A glutamate sits on a strand of ribosomal RNA-processing protein 40 from leotiomyceta, flanked by a phenylalanine and a threonine. It offers a binder a negative charge beside a stretch of backbone that can form hydrogen bonds. Our binder is a nanobody, numbered sequentially along its chain.

Target sequence: MAAVGPFVLPGDDIDPSLIPSHPKLPLRLGPGLRHVPPRDIKPTIAGNLAIDAKKNSIWVDQSRGRYVPSVGDLVIGTVQRSAQEAFLVHLADYSAAVLLPQFSFELASKKNRPQLPSGALVYARVASAEKHMDAELECVNPSTGKADGLGPLTGGMLFTISLGMARRLLMPRSAEEGKVVVLDELGSLGAAFETAVGRNGRLWVNSESVKTIIAVGRAVQQTDEGSLTVDEQQKLVRKLIKDLS

Starting nanobody: QVQLQESGGGTVQPGGSLKLSCSAAPESDFSRYDLGWFRQAPGQEREFVAGIRASSDATYYADSVKGRFTISRDNAMNAVYLQMNSVKAEDTAVYYCAASSAGGRPSLIQSYDYWGQGTQVTVSS

Predicted starting complex, target first:
Amino acid sequence: MAAVGPFVLPGDDIDPSLIPSHPKLPLRLGPGLRHVPPRDIKPTIAGNLAIDAKKNSIWVDQSRGRYVPSVGDLVIGTVQRSAQEAFLVHLADYSAAVLLPQFSFELASKKNRPQLPSGALVYARVASAEKHMDAELECVNPSTGKADGLGPLTGGMLFTISLGMARRLLMPRSAEEGKVVVLDELGSLGAAFETAVGRNGRLWVNSESVKTIIAVGRAVQQTDEGSLTVDEQQKLVRKLIKDLS
Amino acid sequence: QVQLQESGGGTVQPGGSLKLSCSAAPESDFSRYDLGWFRQAPGQEREFVAGIRASSDATYYADSVKGRFTISRDNAMNAVYLQMNSVKAEDTAVYYCAASSAGGRPSLIQSYDYWGQGTQVTVSS
Repeated sequence: MAAVGPFVLPGDDIDPSLIPSHPKLPLRLGPGLRHVPPRDIKPTIAGNLAIDAKKNSIWVDQSRGRYVPSVGDLVIGTVQRSAQEAFLVHLADYSAAVLLPQFSFELASKKNRPQLPSGALVYARVASAEKHMDAELECVNPSTGKADGLGPLTGGMLFTISLGMARRLLMPRSAEEGKVVVLDELGSLGAAFETAVGRNGRLWVNSESVKTIIAVGRAVQQTDEGSLTVDEQQKLVRKLIKDLS
Repeated sequence: QVQLQESGGGTVQPGGSLKLSCSAAPESDFSRYDLGWFRQAPGQEREFVAGIRASSDATYYADSVKGRFTISRDNAMNAVYLQMNSVKAEDTAVYYCAASSAGGRPSLIQSYDYWGQGTQVTVSS
């Protein structure tokens, strides 16, 4: 398991006490660190130090950055309030609200307006993200007029995951690198649940069983926090499935 | 890899019925996948029609087909079906079978990892 070290910036001095040592393994410098002869180690990027003493490894972990909306991103928002023609929606606890137009829902009209109270969760796509303007969201596919799985998320629970994990969970199966199998394994071993993943580091999980909701959400978080390998993910899932039965 | 193959498409009169099938090679285990049907009319993007969960066999339908179409699966035959009843002209499309192992939202196209080549359904009078 990697320990989380302090936040560093390019060029910072690293406290020598944080550098692991091992009687048999050579020190491994991972991404974001470089050796500066004769003995110094310097960050080349910003992030938190990550230390794995068992593997005698140290690197910089960048997966905790702030979410920046990009057109086409799937996100989970929290409704702050309704405005005249839009909902104001937060994508993160400390960010300015973005707009979700009331007519960007399936079958929405002046006669059929969506009802989203404060605190409601919404699954949406980023429709615009220009540098000079606030981002806008949509809960409809404008080409078909269908929601296509977007819209209010009712019930369930929201879990926070890293931006890196959110990206990996949304990657197509054809991508060979960064495989995350934890949800696949849970589903194939009989857990009944639904998820939605937002590029803004949010995971929504729903099931008829609160125990299942928590197990699924925590399994993804543990995979993320521990950088679990495929084999470790499979072992975690088998344990969780036993506990649910 | 799961390789999906649709069959059963063709021409049907309005109000008629048609049954689509989707199968995979015997080495694939359909029982571990959520399965879905999508369709794409000319000039349109692919849209959700129906889905069925691996673990619970819970079914989901687009509003436009609810009550007229039925999705079912036969894990022994490694197959999923779409029974289309009371068909309308607007049901004319290429129908695609899809599979997912990740438990995503049934109507979200990004939830599905594997896709068939499609089968044409034409509703004409």

All structures and outcomes here are computed predictions, and none is measured. The glutamate is target E194, and the nanobody's CDR3 lies along its strand. Each step mutates the running best and is compared with it. Mutated residues always belong to the nanobody, and the residues they touch belong to the target.

## Step 1: Positions 53, 101 and 104

We begin with R53→Y in CDR2, plus S101→G and G104→R in CDR3. R53 grazes target F193 and E194, S101 hydrogen-bonds to D184, and G104 brushes E194 and T195.

The predicted effect is negative. Y53 packs against E194 and hydrogen-bonds to it, and R104 bonds to the M171 backbone. However, G101 loses the D184 bond, and nanobody R105 stops packing on L153 and E194. These losses may outweigh the gains.

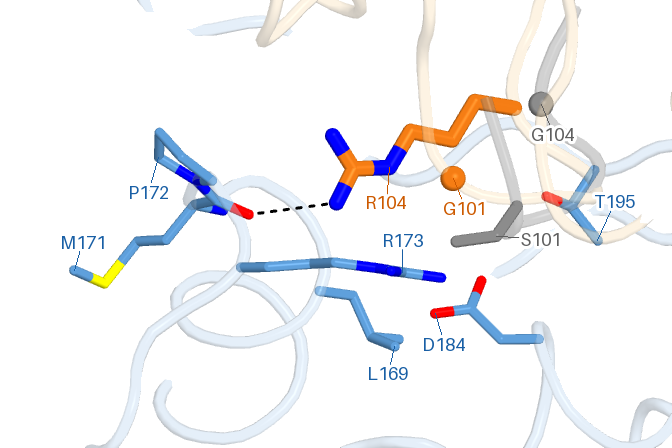
G104→R and S101→G near target M171, D184 and T195, with old side chains gray, new ones orange and target residues blue. The close-ups each come from a single predicted structure, whose polar contacts are dashed; the text goes by what most predictions agree on, which may be fewer bonds.

## Step 2: Positions 32, 102 and 103

Three aromatics enter: R32→Y in CDR1, with A102→W and G103→W in CDR3. R32 rests on target S188 and bonds to its backbone. A102 skims L183, D184, F193 and T195, while G103 pairs backbone to backbone with T195.

The variant scores far below the running best and has no reliable pose. Two tryptophans may not fit where the loop runs so close to the strand.

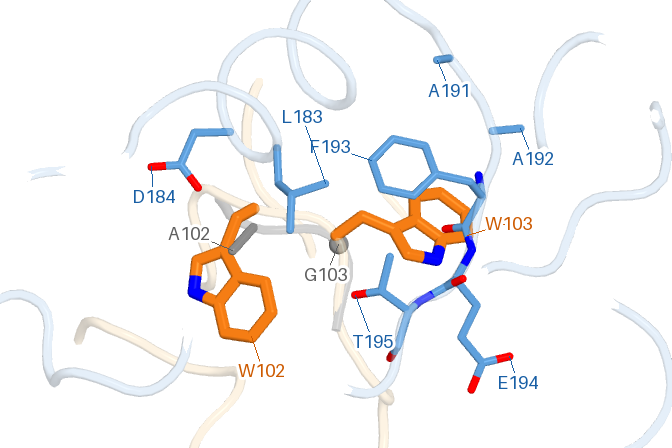
G103→W and A102→W, laid onto the earlier pose, near target L183, F193 and T195.

## Step 3: Positions 103 and 105

G103→L comes with R105→N. Beside G103's bond to target T195, R105 packs against Y123, L153, E194 and A196, forms a salt bridge with E194, and bonds to the G149 and T195 backbones.

Predicted affinity decreases sharply, and the placement becomes uncertain. Asparagine lacks arginine's reach and charge, and leucine may crowd the strand, so either could be responsible.

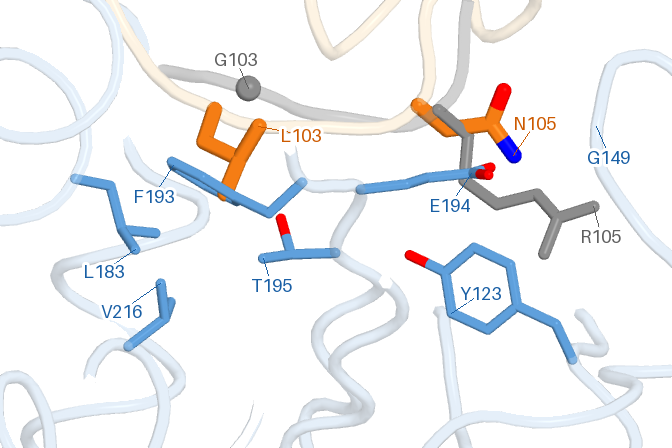
R105→N and G103→L, laid onto the earlier pose, near target Y123, G149, E194 and T195.

## Step 4: Positions 53 and 107

R53→Y is now paired with S107→H in CDR3. R53 only grazes target F193 and E194, whereas S107 hydrogen-bonds to the G149 backbone.

This design is predicted to bind far more weakly, with no dependable pose. Y53 still allowed a pose in step 1, so suspicion falls on histidine, which may be too large for serine's close contact.

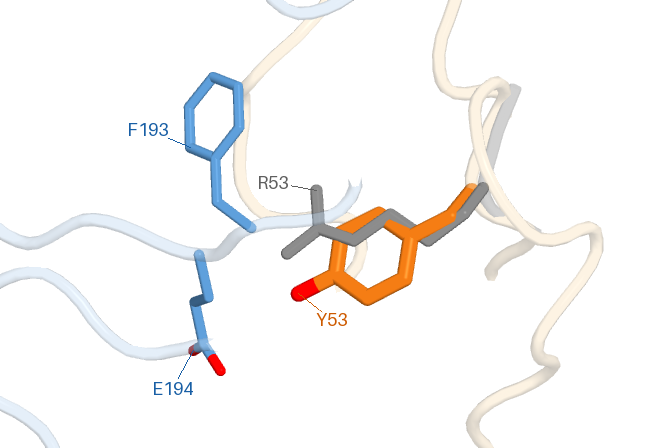
R53→Y, laid onto the earlier pose, beside target F193 and E194.

## Step 5: Positions 101, 103 and 107

S101→R, G103→D and S107→G alter three CDR3 residues that hydrogen-bond to target D184, T195 and G149, respectively.

The predicted effect is strongly negative, and the complex cannot be placed with confidence. Aspartate brings a negative charge near an already acidic patch, and glycine removes the hydroxyl at 107. Both are plausible costs, but neither is tested alone.

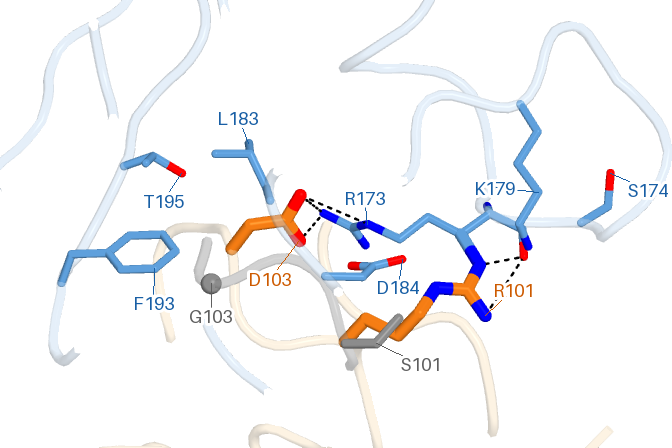
S101→R and G103→D near target R173, D184, F193 and T195.

## Step 6: Position 55

S55→R lengthens a CDR2 residue that just reaches target A192.

Predicted affinity is essentially unchanged, so the serine stays. R55 brushes G187, S188 and G190, none of which offers a charged partner. The position apparently has room for a flexible chain that contributes little.

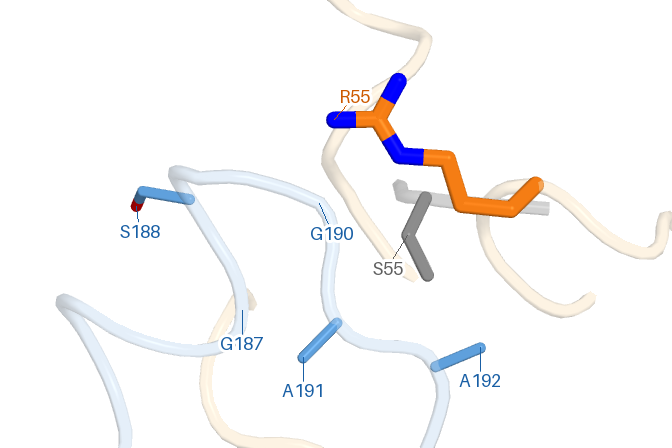
S55→R near target G187, S188, G190 and A192.

## Step 7: Positions 55 and 113

S55→Y accompanies D113→Q in CDR3. S55 lies lightly against target A192, while D113 packs on R173 and forms a salt bridge with it.

The pair scores far below the running best and yields no trustworthy pose. Glutamine gives up the charge pairing, and a rigid tyrosine may fit less easily than arginine at 55. We cannot tell which matters.

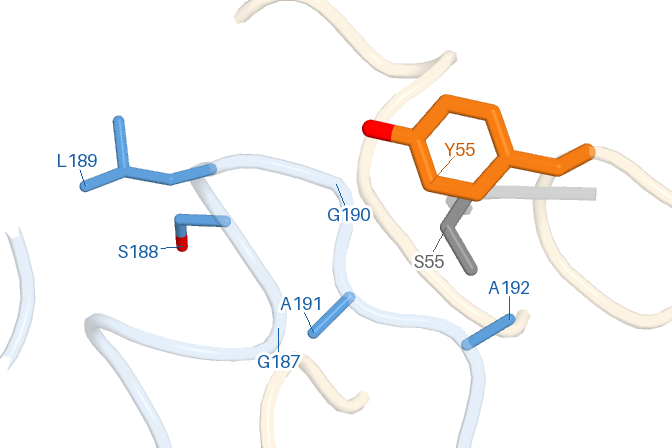
S55→Y near target G187, S188 and A192.

## Step 8: Position 106

P106→L replaces a CDR3 proline that has only a glancing contact with target E194.

Predicted affinity decreases. L106 finds no lasting partner, and the salt bridge from nanobody D113 to target R173 disappears. The effect seems indirect, perhaps because a bulky leucine changes how the loop sits.

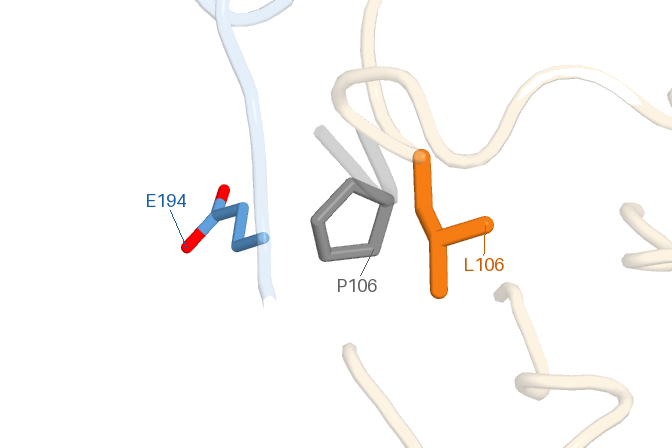
P106→L beside target E194.

## Step 9: Positions 101 and 104

S101→R is combined with G104→M. The serine bonds to target D184, and the glycine brushes E194 and T195.

The variant is predicted to bind more tightly and becomes the running best. The pose shifts, and R101 bonds to the L169 and M171 backbones and packs on R173 despite their like charges. M104 only skims L169 and T195. Arginine's reach to backbone oxygens may explain the gain, although the two mutations share the credit. Step 5's loss now seems more likely to come from 103 or 107.

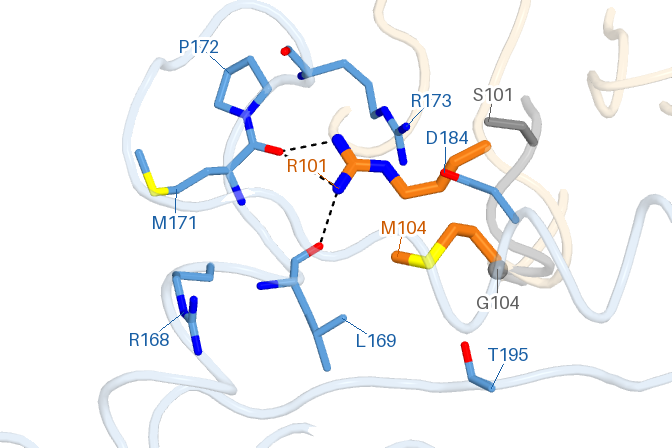
S101→R and G104→M near target L169, M171, R173 and D184.

## Step 10: Positions 53, 101 and 103

Next come R53→E, R101→K and G103→Y. R53 grazes target F193 and E194, R101 contacts L169, M171 and R173, and G103 bonds to T195.

Predicted affinity decreases steeply, leaving no credible pose. Glutamate could repel E194, lysine has fewer hydrogen-bond donors than arginine, and tyrosine may obstruct the backbone pairing.

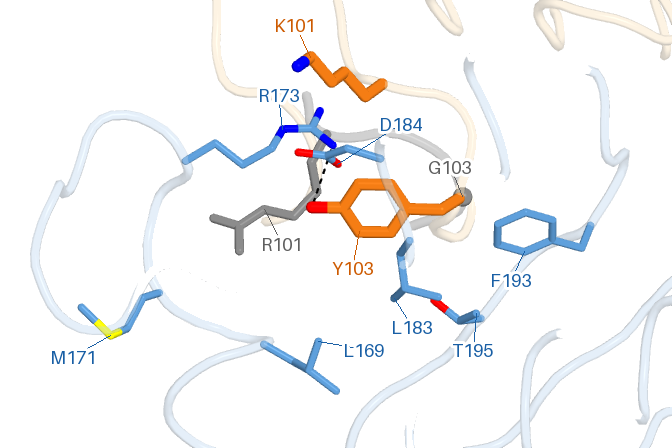
R101→K and G103→Y near target L169, M171, R173 and T195.

## Step 11: Positions 101 and 105

R101→A and R105→V shorten two CDR3 arginines. R101 reaches the backbones of target L169 and M171. R105 bonds to G149, pairs with E194, and packs on Y123, L153 and A196.

The predicted effect is heavily negative, and the pose is unresolved. Small nonpolar side chains presumably cannot replace either set of polar contacts.

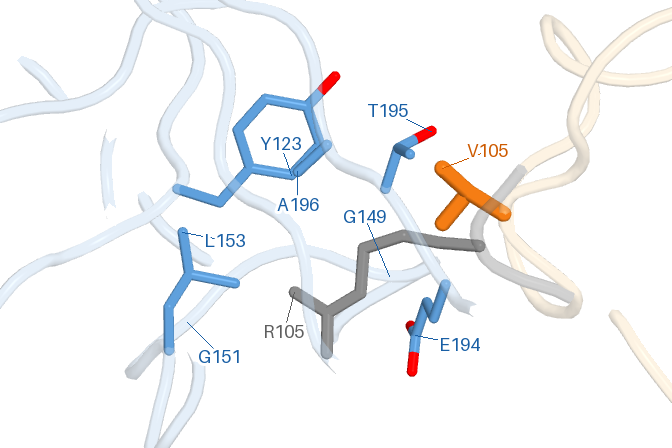
R105→V, laid onto the earlier pose, near target Y123, G149, L153 and E194.

## Step 12: Positions 105, 107 and 108

R105→M, S107→N and L108→I change one short stretch of CDR3. R105 pairs with target E194, S107 rests on D148 and bonds to G149, and L108 packs against L74 and Y123.

The design scores far below the running best, without a convincing placement. Methionine keeps much of the length but loses the charge, and the other two swaps alter shape. This stretch may demand a precise fit.

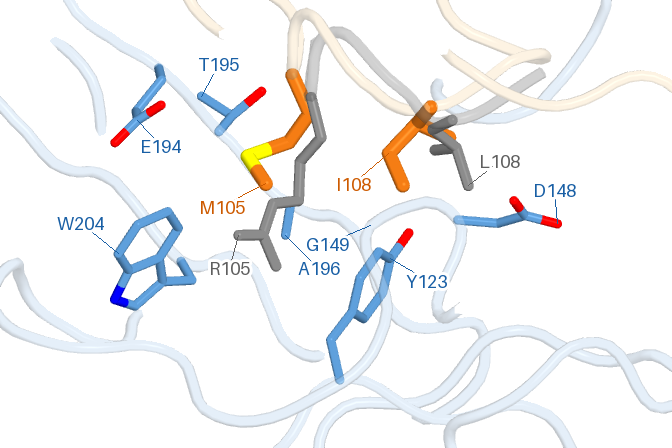
R105→M and L108→I near target Y123, D148, G149 and E194.

## Step 13: Positions 53, 55 and 108

The mutations are R53→E, S55→E and L108→Y. R53 lies near target E194, and L108 sits on L74 and Y123. In the shifted pose, S55 packs on G187 and G190 and bonds to the A191 backbone.

Much weaker binding is predicted, and no pose is well supported. Two added acids face an acidic region, and tyrosine may overfill leucine's place.

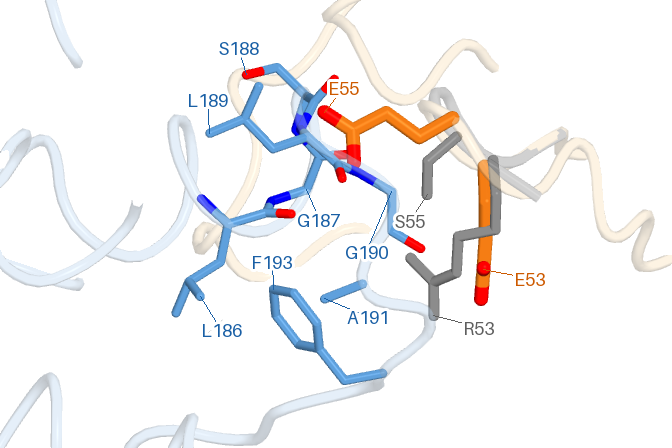
S55→E and R53→E, laid onto the earlier pose, near target G187, G190, A191 and F193.

## Step 14: Position 32

R32→K keeps the charge of a CDR1 residue that now only skims target E185 and S188.

Predicted affinity increases, and K32 joins the running best. It forms a salt bridge with E185 and packs on S188. The shorter lysine probably suits the distance to this helix better.

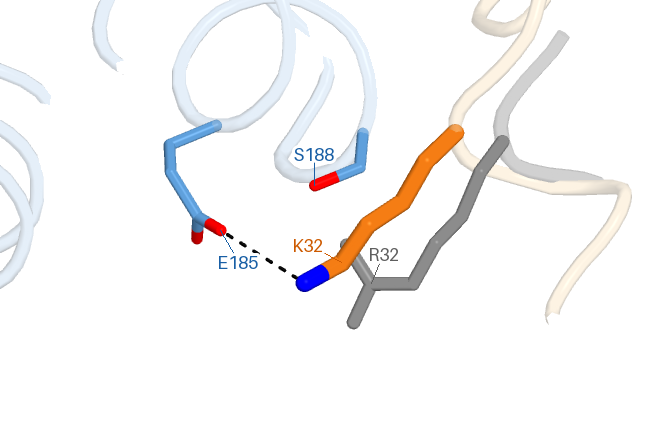
R32→K beside target E185 and S188.

## Step 15: Positions 32, 55 and 103

K32→L, S55→A and G103→Y are made together. K32 pairs with target E185, S55 bonds to the A191 backbone, and G103 bonds to T195.

The result scores far below the running best, and its pose is unreliable. Two polar side chains are lost, but the recurring feature is position 103. Every variant with a side chain there fares badly, which suggests a lack of room.

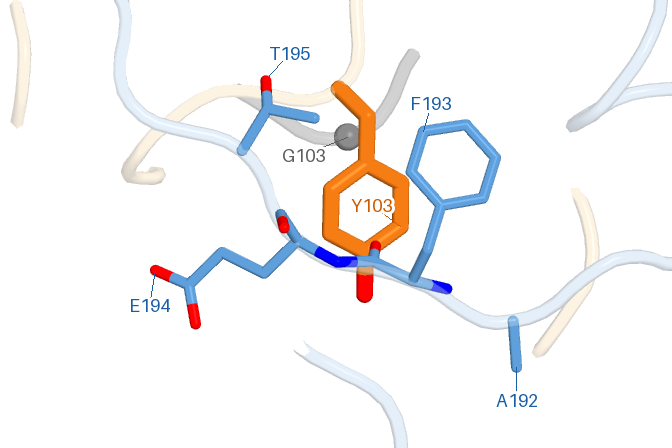
G103→Y, laid onto the earlier pose, near target F193, E194 and T195.

## Step 16: Position 53

R53→S shortens the CDR2 arginine that grazes target F193 and E194.

The mutant is predicted to bind more weakly. S53 makes no persistent contact. So little direct contact is lost that the explanation may be longer-range attraction between arginine and E194.

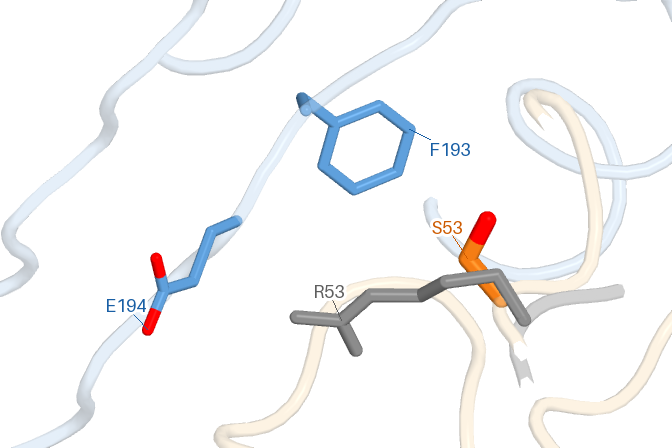
R53→S beside target F193 and E194.

## Step 17: Positions 32, 106 and 113

We make K32→F, P106→A and D113→H. K32 pairs with target E185 and packs on S188, and P106 brushes E194. D113 packs on P172 and holds R173 through a salt bridge and a backbone hydrogen bond.

The predicted effect is positive, and all three are carried forward. F32 spreads across R173, D184, E185 and S188. H113 bonds to the L170 backbone and packs on M171 and P172, while A106 has no steady partner. Elsewhere in the nanobody, R53 gains a salt bridge with target E194 and R101 packs on D184. Broader packing may repay the two lost salt bridges, though no mutation is isolated.

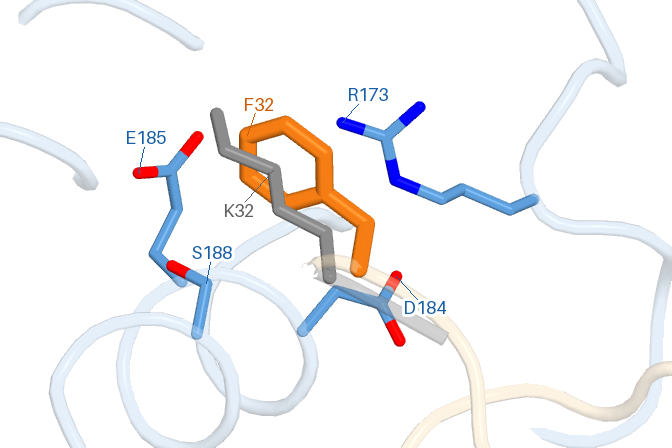
K32→F near target R173, D184, E185 and S188.

## The overall best

The step 17 design is the overall best. It scores far above the start, with a confidently predicted interface, and carries R32→F, S101→R, G104→M, P106→A and D113→H.

Final nanobody: QVQLQESGGGTVQPGGSLKLSCSAAPESDFSFYDLGWFRQAPGQEREFVAGIRASSDATYYADSVKGRFTISRDNAMNAVYLQMNSVKAEDTAVYYCAASRAGMRASLIQSYHYWGQGTQVTVSS

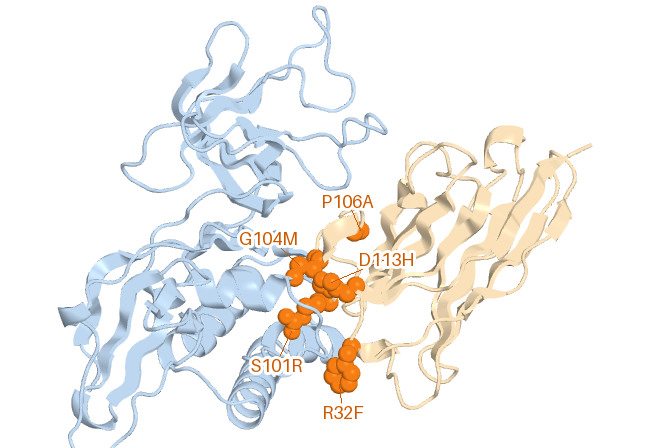
The final complex, with the target pale blue, the nanobody pale orange and side chains that differ from the start as orange spheres.

## What the target wants

The predictions favor a CDR3 lying close along target E194 and T195. Nanobody G103 supplies backbone pairing, and R105 supplies both length and positive charge. A small hydroxyl at 107 suits target G149, and leucine at 108 suits L74 and Y123. Replacements at these four positions always score far lower, though always alongside other mutations.

Around this core, the predictions favor arginine at 53 for target E194, and arginine at 101 for D184 and the backbone near L169. In the final model, M104 packs on target V197 and S55 bonds to A191. At the edges, rings at 32 and 113 cover the target's E185 helix and P172 loop, so salt bridges there appear replaceable.

The changes to avoid, on this computed evidence, are any side chain at 103, loss of arginine at 53 or 105, leucine at 106, and new negative charge facing target D184 or E194.